Student: What stands out at this site on the target, a GAF domain-containing protein from Comamonadaceae?

Tutor: A tryptophan in a loop, with a phenylalanine and charged residues nearby. All the complexes we discuss are models, so the binding outcomes are predictions, not measurements.

Student: Here is the target: MLDIDLTAPTTLLRSVLATGGIVPALALLNDRTQFRFTAIYKLSGEVMRAAHAFDRDSEYRTWLKVVPLGRSFCQHAVEHGEFVTSHASKDQRLMNRPYAGFVESYYGQLLVRNGTPYGTFIHFDLEPRSIGAPEVSFLREVIPQFLDYLD

And the starting 72-residue minibinder: MSEEEKKEQRVLIKALAKALRNQGVKVDEKLIKSFKKMTPENLKAVVKDLMSNFYSPEEIEKYIKEAFKEAQ

Predicted structure:
């Protein structure tokens, strides 16, 4: 079970990126989880700007386009390469973050292009959600595929 | 949380919901529930962040001031 062959989902993601672009690829990855949102945020100075976003429930997600880095959970992902919380309001690492309690679950991975932080790939939800180690390992393997498609 | 803080929270949520709906954003019960988990201090910061996607700082302050005025 823990030695799952990732060739098929990795190949599928590559194909969807090539034929459908970034948002369909985000949707493909989102469908593997219970998170409502999957997005790529670009780091621009001191803000995170949503470059691409998928909302499994609706297309009304423009209210999270730009978030200050210091107030977002992405700061942890940028500093440490990756960040995961299943219940932000109960996570002591987030006790001073204004978004804790509003965003309750988050997975984020730093995207680096040519040695420079580009931004983050994230899954997040307003409800507590969990993500298992096998899925995290899969995401680490496949999310670099997005880099060739990002501006 | 004090009664004054509870009033401040209600006012900020009302201002944000009105502002978002004016821009065609769906503000459902789930989103309102999430805002209600926040202290007024955190909510004020988040309200400004969210509204800044649509409104200038001056417009944001007008929405907030109007909501407080209506709650008197």
């Amino acid at each position: 079970m823990l030695d799952i062959d990732l060739t098929a989902p990795t190949t599928l993601l590559r194909s969807v990126l090539a034929t459908g672009g970034i948002v369909p690829a985000l949707a493909l990855l989102n469908d593997r989880t219970q998170f409502r949102f999957t997005a790529i945020y670009k780091l621009s100075g001191e803000v995170m700007r949503a470059a691409h976003a998928f909302d499994r429930d609706s297309e009304y997600r423009t209210w999270l386009k730009v978030v200050p880095l210091g107030r977002s959970f992405c700061q942890h992902a940028v500093e440490h390469g990756e960040f995961v919380t299943s219940h932000a309001s109960k996570d002591q690492r987030l006790m001073n973050r204004p978004y804790a309690g509003f965003v309750e679950s988050y997975y984020g991975q730093l995207l680096v292009r040519n040695g420079t932080p580009y931004g983050t790939f994230i899954h997040f939800d307003l409800e507590p959600r969990s993500i298992g180690a096998p899925e995290v390992s899969f995401l680490r393997e496949v999310i670099p595929q997005f880099l060739d498609y990002l501006d | 949380m004090s009664e004054e803080e509870k009033k401040e929270q209600r006012v900020l949520i009302k201002a944000l919901a009105k502002a978002l709906r004016n821009q065609g954003v769906k503000v459902d019960e789930k989103l309102i529930k999430s805002f209600k988990k926040m202290t007024p201090e955190n909510l004020k910061a988040v309200v400004k962040d969210l509204m800044s996607n649509f409104y200038s700082p001056e417009e944001i302050e007008k929405y907030i001031k109007e909501a407080f005025k209506e709650a008197q």

How do they meet?

Tutor: The binder's second and third helices and adjoining loops cover target Trp63, Pro98, Tyr99 and Phe102. Binder Lys37 and Asp49 form salt bridges with target Glu104 and Arg71. Each round is compared with the reference, the best design so far.

Student: Which direction does predicted binding move with Leu31Ile/Ser34Asn?

Tutor: Upward, and this becomes the reference. Both positions are in the binder's second helix. Ile31 touches target Trp63 and Phe102, as leucine did. Ser34 only rested against Phe102, whereas Asn34 also hydrogen-bonds to the backbone of target Phe102 and Leu126. The longer amide may explain the gain, though neither substitution is tested alone.

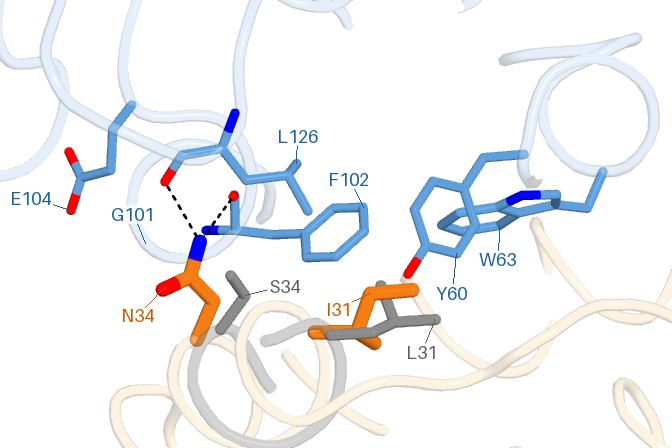
Leu31Ile/Ser34Asn near target Trp63, Phe102 and Leu126, with old side chains gray, new ones orange and target residues blue. Here and below, any dashes link polar atoms that lie close in one sampled model; only those that persist from model to model count as bonds in the text.

Student: Is Asp28Glu predicted to strengthen or weaken binding?

Tutor: To strengthen it, so Glu28 joins the reference. This binder loop residue keeps its salt bridge to target Arg36 and now touches target Glu59, although it sits near the like charges of both Glu59 and Asp55. The extra methylene perhaps lets it reach the arginine more comfortably.

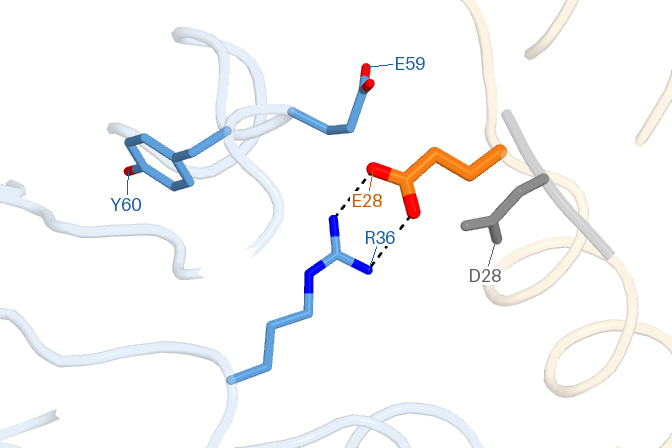
Asp28Glu beside target Arg36 and Glu59.

Student: Is modelled binding preserved, improved or reduced following Asn34Val/Met38Ile?

Tutor: Greatly reduced. Val34 touches target Phe102 and Leu126 but has no side-chain group to hydrogen-bond with their backbone. Ile38, in a binder loop, meets target Gly101 and Phe102 as methionine did. The binder shifts, and its Lys37 loses the bridge to target Glu104. The missing amide is a plausible cause, but branching at position 38 could contribute.

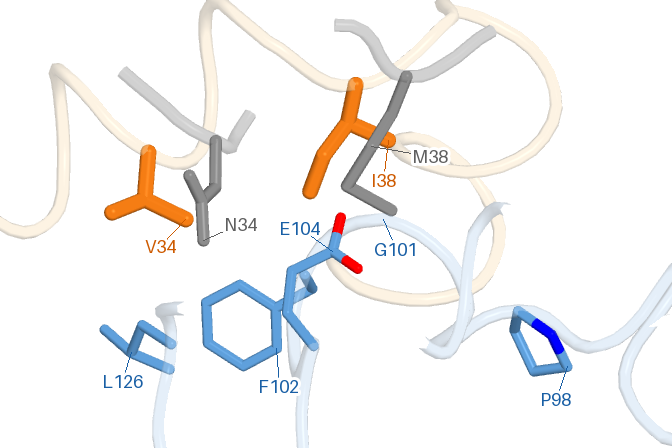
Asn34Val/Met38Ile near target Gly101, Phe102 and Leu126.

Student: Should I expect Phe35Ser/Asp49Ser to leave binding intact, or change it?

Tutor: Expect a change, much for the worse, with no reliable placement of the binder. Phe35, in the second helix, lay against target Phe102. Asp49, in the third, touched target Pro68, paired with Arg71 and hydrogen-bonded to Tyr99. Serine offers neither a ring nor a charge, and either loss might matter.

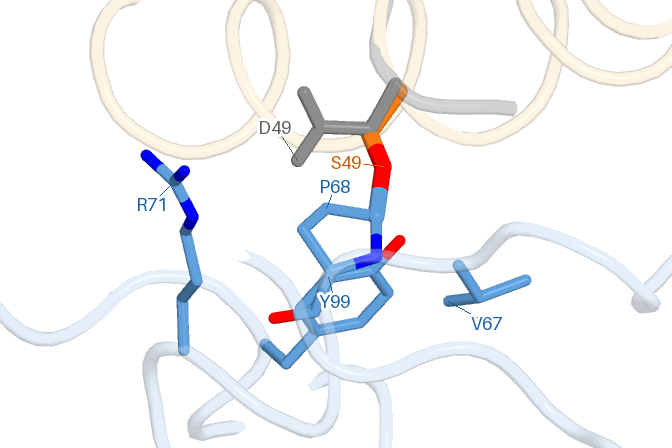
Asp49Ser near target Pro68, Arg71 and Tyr99.

Student: Does Asn53Gln/Phe54Met tend to improve or spoil predicted binding?

Tutor: It tends to spoil it. In the binder's third helix, Gln53 preserves asparagine's hydrogen bonds to the backbone of target Trp63, Lys65 and Val66. But Phe54 leaned on Trp63, and Met54 finds no lasting partner. Losing that aromatic contact seems the likelier cost.

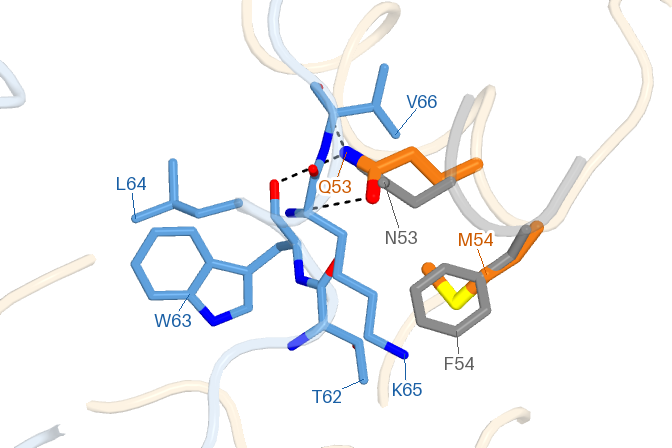
Asn53Gln/Phe54Met beside target Trp63, Lys65 and Val66.

Student: If Glu28Met were made, would the modelled binder lose its grip?

Tutor: Yes, its predicted grip would loosen. Methionine touches target Glu59 and Tyr60 but gives up the salt bridge to Arg36, and binder Phe54 slips off target Trp63. Relieving the like-charge crowding apparently does not repay the loss of a polar partner for the arginine.

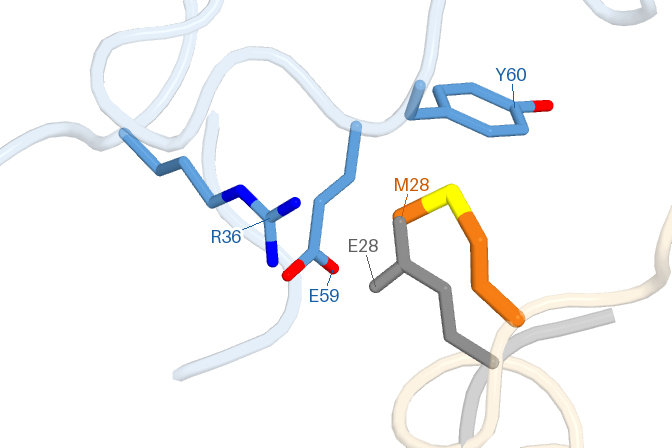
Glu28Met among target Arg36, Glu59 and Tyr60.

Student: Where does predicted binding go with Val25Asn/Glu28Gln?

Tutor: Nowhere; it stays about flat, and the reference stands. In the binder loop, Asn25 retains valine's contact with target Trp63 but loses Arg61. Gln28 trades the salt bridge for hydrogen bonds to target Arg36 and Glu59. This suggests that a long polar side chain can serve there without a charge.

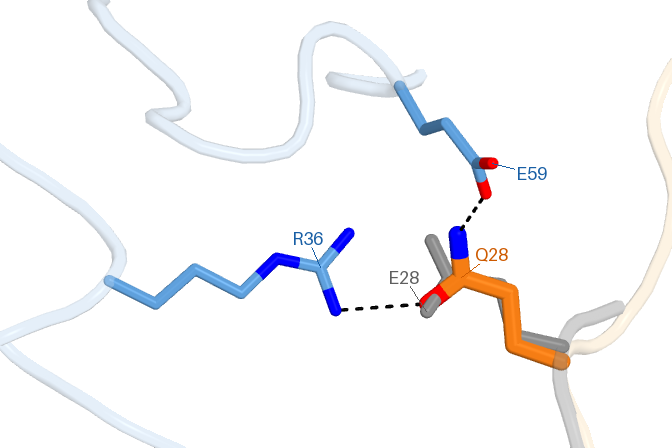
Glu28Gln with target Arg36 and Glu59.

Student: Is Ile31Leu/Val46Met predicted to strengthen binding or weaken it?

Tutor: To weaken it sharply. Leu31 meets target Trp63 and Phe102 just as isoleucine does. In the third helix, Val46 touched target Pro98, Tyr99 and Phe102; Met46 loses Pro98, as does neighbouring binder Ala45. Since the starting design also had Leu31, I suspect that methionine fits poorly, but the pair leaves this open.

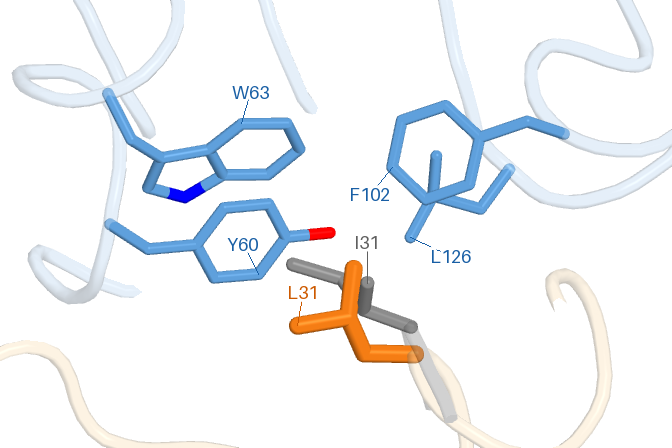
Ile31Leu near target Trp63 and Phe102.

Student: Does Asn53Asp preserve, improve or reduce binding in the model?

Tutor: Predicted binding is preserved, so the reference keeps Asn53. Aspartate holds a backbone hydrogen bond to target Lys65 and lies against that residue, but loses the bonds to Trp63 and Val66. Binder Met38 and Phe54 also shed contacts. The contacts do not explain why this costs so little.

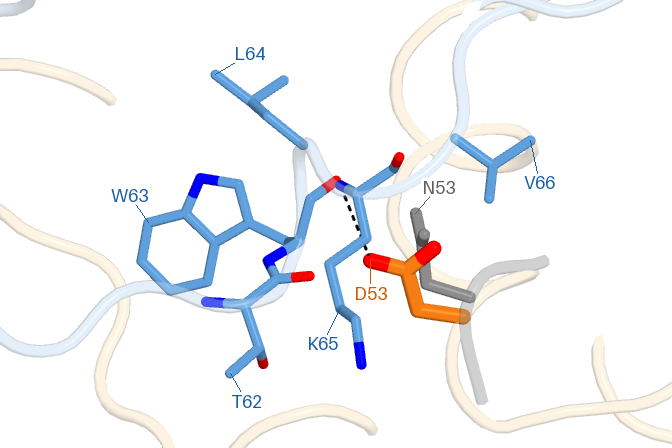
Asn53Asp beside target Trp63, Lys65 and Val66.

Student: Should I expect binding to stay intact with Asp49Ser/Asn53Gln?

Tutor: No, it is predicted to get far worse, and the model cannot settle on a bound arrangement. Gln53 earlier maintained the hydrogen bonds to the target backbone, so suspicion falls on Ser49, which is uncharged and probably too short to engage target Arg71 and Tyr99 as aspartate does.

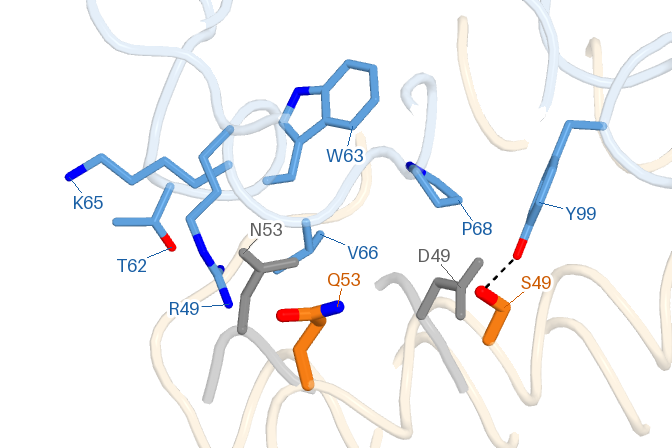
Asp49Ser/Asn53Gln near target Trp63, Lys65, Val66 and Tyr99.

Student: Does Ile31Phe/Leu50Phe tend to help or harm predicted binding?

Tutor: It tends to help, and both substitutions enter the reference. Phe31 keeps target Trp63 and Phe102 and extends to Phe37 and Leu126. In the third helix, Leu50 touched only Trp63 in the preceding reference, while Phe50 also reaches target Leu64 and Phe102. Some contacts disappear, including binder Val46 with Phe102, but the larger rings seem to fill this hydrophobic patch better. Their separate shares are unknown.

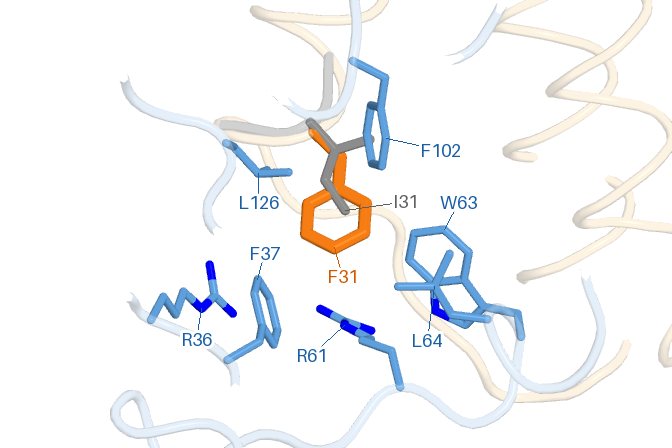
Ile31Phe among target Phe37, Trp63, Phe102 and Leu126.

Student: Would Val27Ile/Lys37Arg loosen the modelled grip?

Tutor: No, the predicted grip stays about the same, and neither is carried forward. Binder loop position 27 has no persistent target contact with either side chain. In the second helix, Arg37 bridges to target Glu104 as lysine did, so either long positive residue appears adequate.

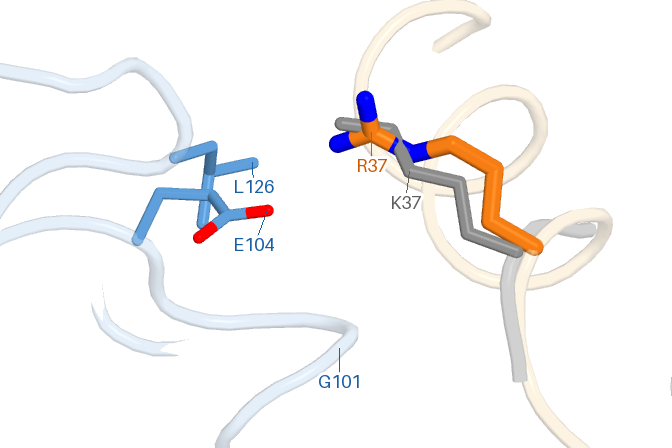
Lys37Arg beside target Glu104.

Student: Which way does predicted binding move with Lys37His/Phe50Asp?

Tutor: Steeply downward, leaving no trustworthy docking. Histidine is shorter than lysine and mostly neutral, making it a poor partner for target Glu104. Asp50 would put a charge where a ring lay against target Trp63, Leu64 and Phe102. Burying a carboxylate is generally costly, though both changes may hurt.

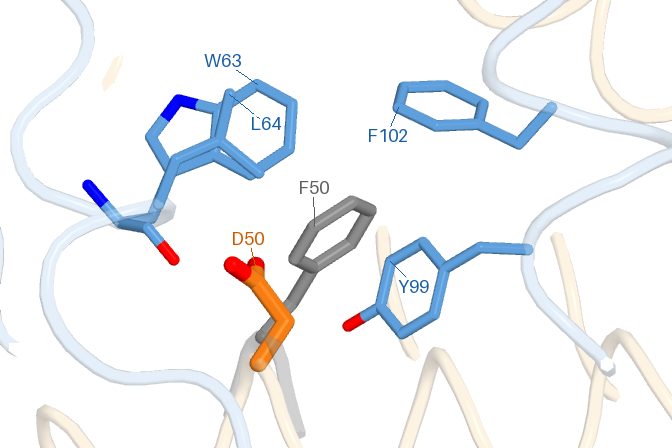
Phe50Asp near target Trp63, Leu64 and Phe102, with the variant laid onto the earlier design's pose.

Student: Is Phe31Gln predicted to make binding stronger or weaker?

Tutor: Much weaker, and here a single substitution is responsible. Glutamine only grazes target Leu126 and Glu127, abandoning Phe37, Trp63 and Phe102. The binder moves, breaking the bridges from its Glu28 to target Arg36 and from its Lys30 to target Asp57. Hydrophobic bulk at position 31 seems to hold the surrounding charges in place.

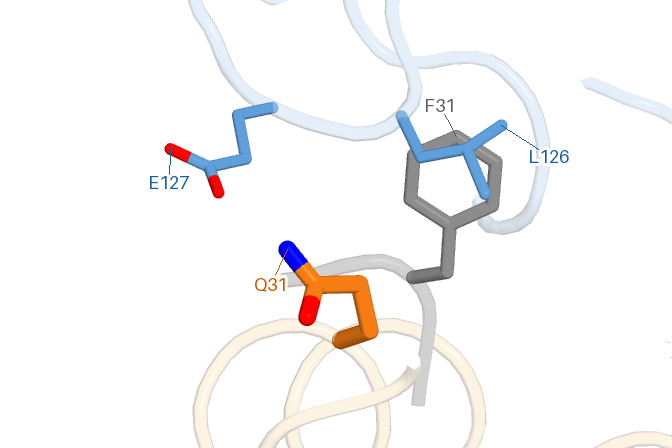
Phe31Gln near target Leu126 and Glu127, with the old binder laid onto the new pose.

Student: Is predicted binding preserved, improved or reduced after Asn34Ala/Asp49Ile?

Tutor: Severely reduced, with no dependable complex emerging. Alanine cannot supply Asn34's hydrogen bonds to the backbone of target Phe102 and Leu126, and isoleucine cannot replace Asp49's polar links to target Arg71 and Tyr99. Both helices give up polar attachments at once, so the blame cannot be divided.

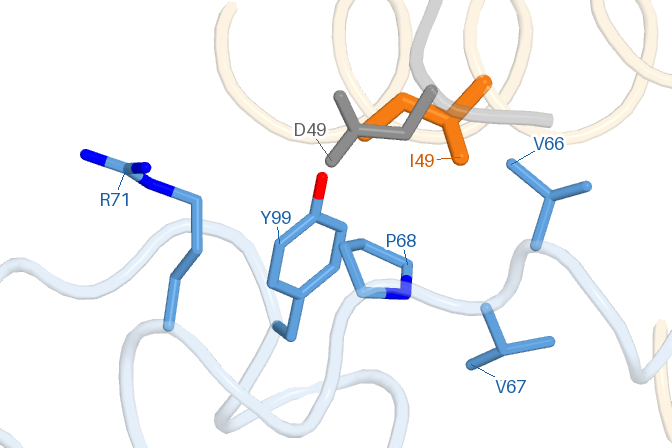
Asp49Ile near target Arg71 and Tyr99.

Student: Should I expect Glu28Asp/Lys30Glu to change binding or leave it intact?

Tutor: Expect a large change for the worse. Glu28 paired with target Arg36, and Lys30, in the second helix, with target Asp57 despite lying near Arg36. Neither replacement keeps a stable contact, and binder Phe31 loses target Leu126. Asp28 did reach Arg36 in the starting design, so the charge reversal near Asp57 is probably the greater problem.

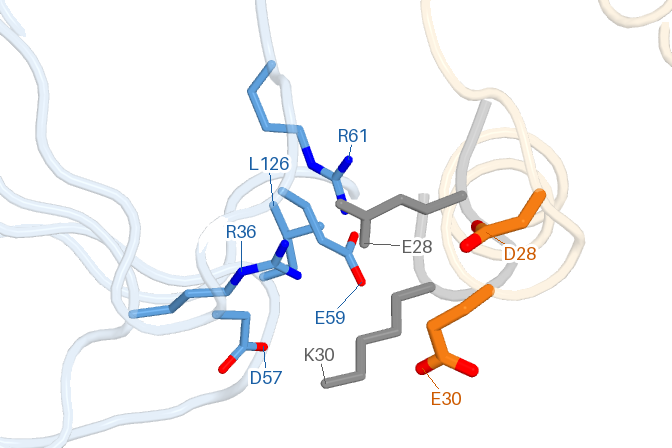
Glu28Asp/Lys30Glu near target Arg36, Asp57 and Glu59.

Student: Does Asn42Glu/Phe50Leu tend to improve or spoil modelled binding?

Tutor: It spoils the prediction badly, leaving the binder's position uncertain. Asn42, in the third helix, rested on target Pro98, where glutamate would introduce a charge. Leu50 removes the ring that spanned target Trp63, Leu64 and Phe102. Yet earlier designs docked with Leu50, so either Glu42 is harmful or leucine suits the Phe31 background poorly.

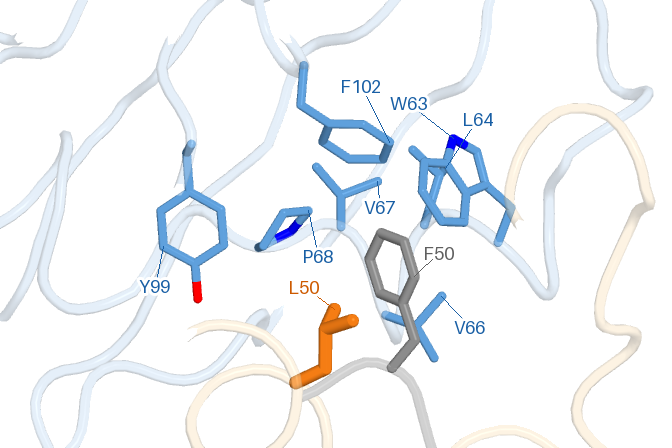
Phe50Leu near target Trp63, Leu64 and Phe102.

Student: Which design comes out best overall?

Tutor: The one from round eleven, carrying Asp28Glu/Leu31Phe/Ser34Asn/Leu50Phe relative to the start. It is predicted to bind far better than the starting design, with a confidently modelled interface.

Its sequence is: MSEEEKKEQRVLIKALAKALRNQGVKVEEKFIKNFKKMTPENLKAVVKDFMSNFYSPEEIEKYIKEAFKEAQ

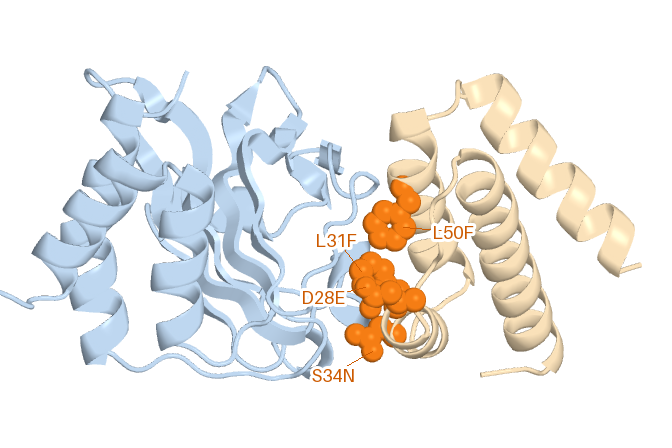
The whole final complex, with the target pale blue, the binder pale orange and side chains that differ from the start as orange spheres.

Student: So what does this target want from a binder?

Tutor: The predictions favor a hydrophobic centre over target Trp63 and Phe102, best served here by phenylalanines at binder positions 31 and 50 together. Binder Phe35 and Phe54 flank it, and compact Val46 sits against target Pro98 and Tyr99.

Around that centre they favor matched polar groups: binder Asn34 for the target backbone, Asp49 for target Arg71 and Tyr99, and glutamate or perhaps glutamine at binder position 28 for target Arg36. Binder Lys30 suits target Asp57, and lysine or arginine at position 37 suits target Glu104. Position 53 accepts asparagine or aspartate.

They argue against polar or charged residues at binder positions 31 and 50, methionine at 28, a negative charge at 30, and removing Asn34 or Asp49. Only the warnings at 28 and 31 rest on single substitutions; the others are inferred from pairs.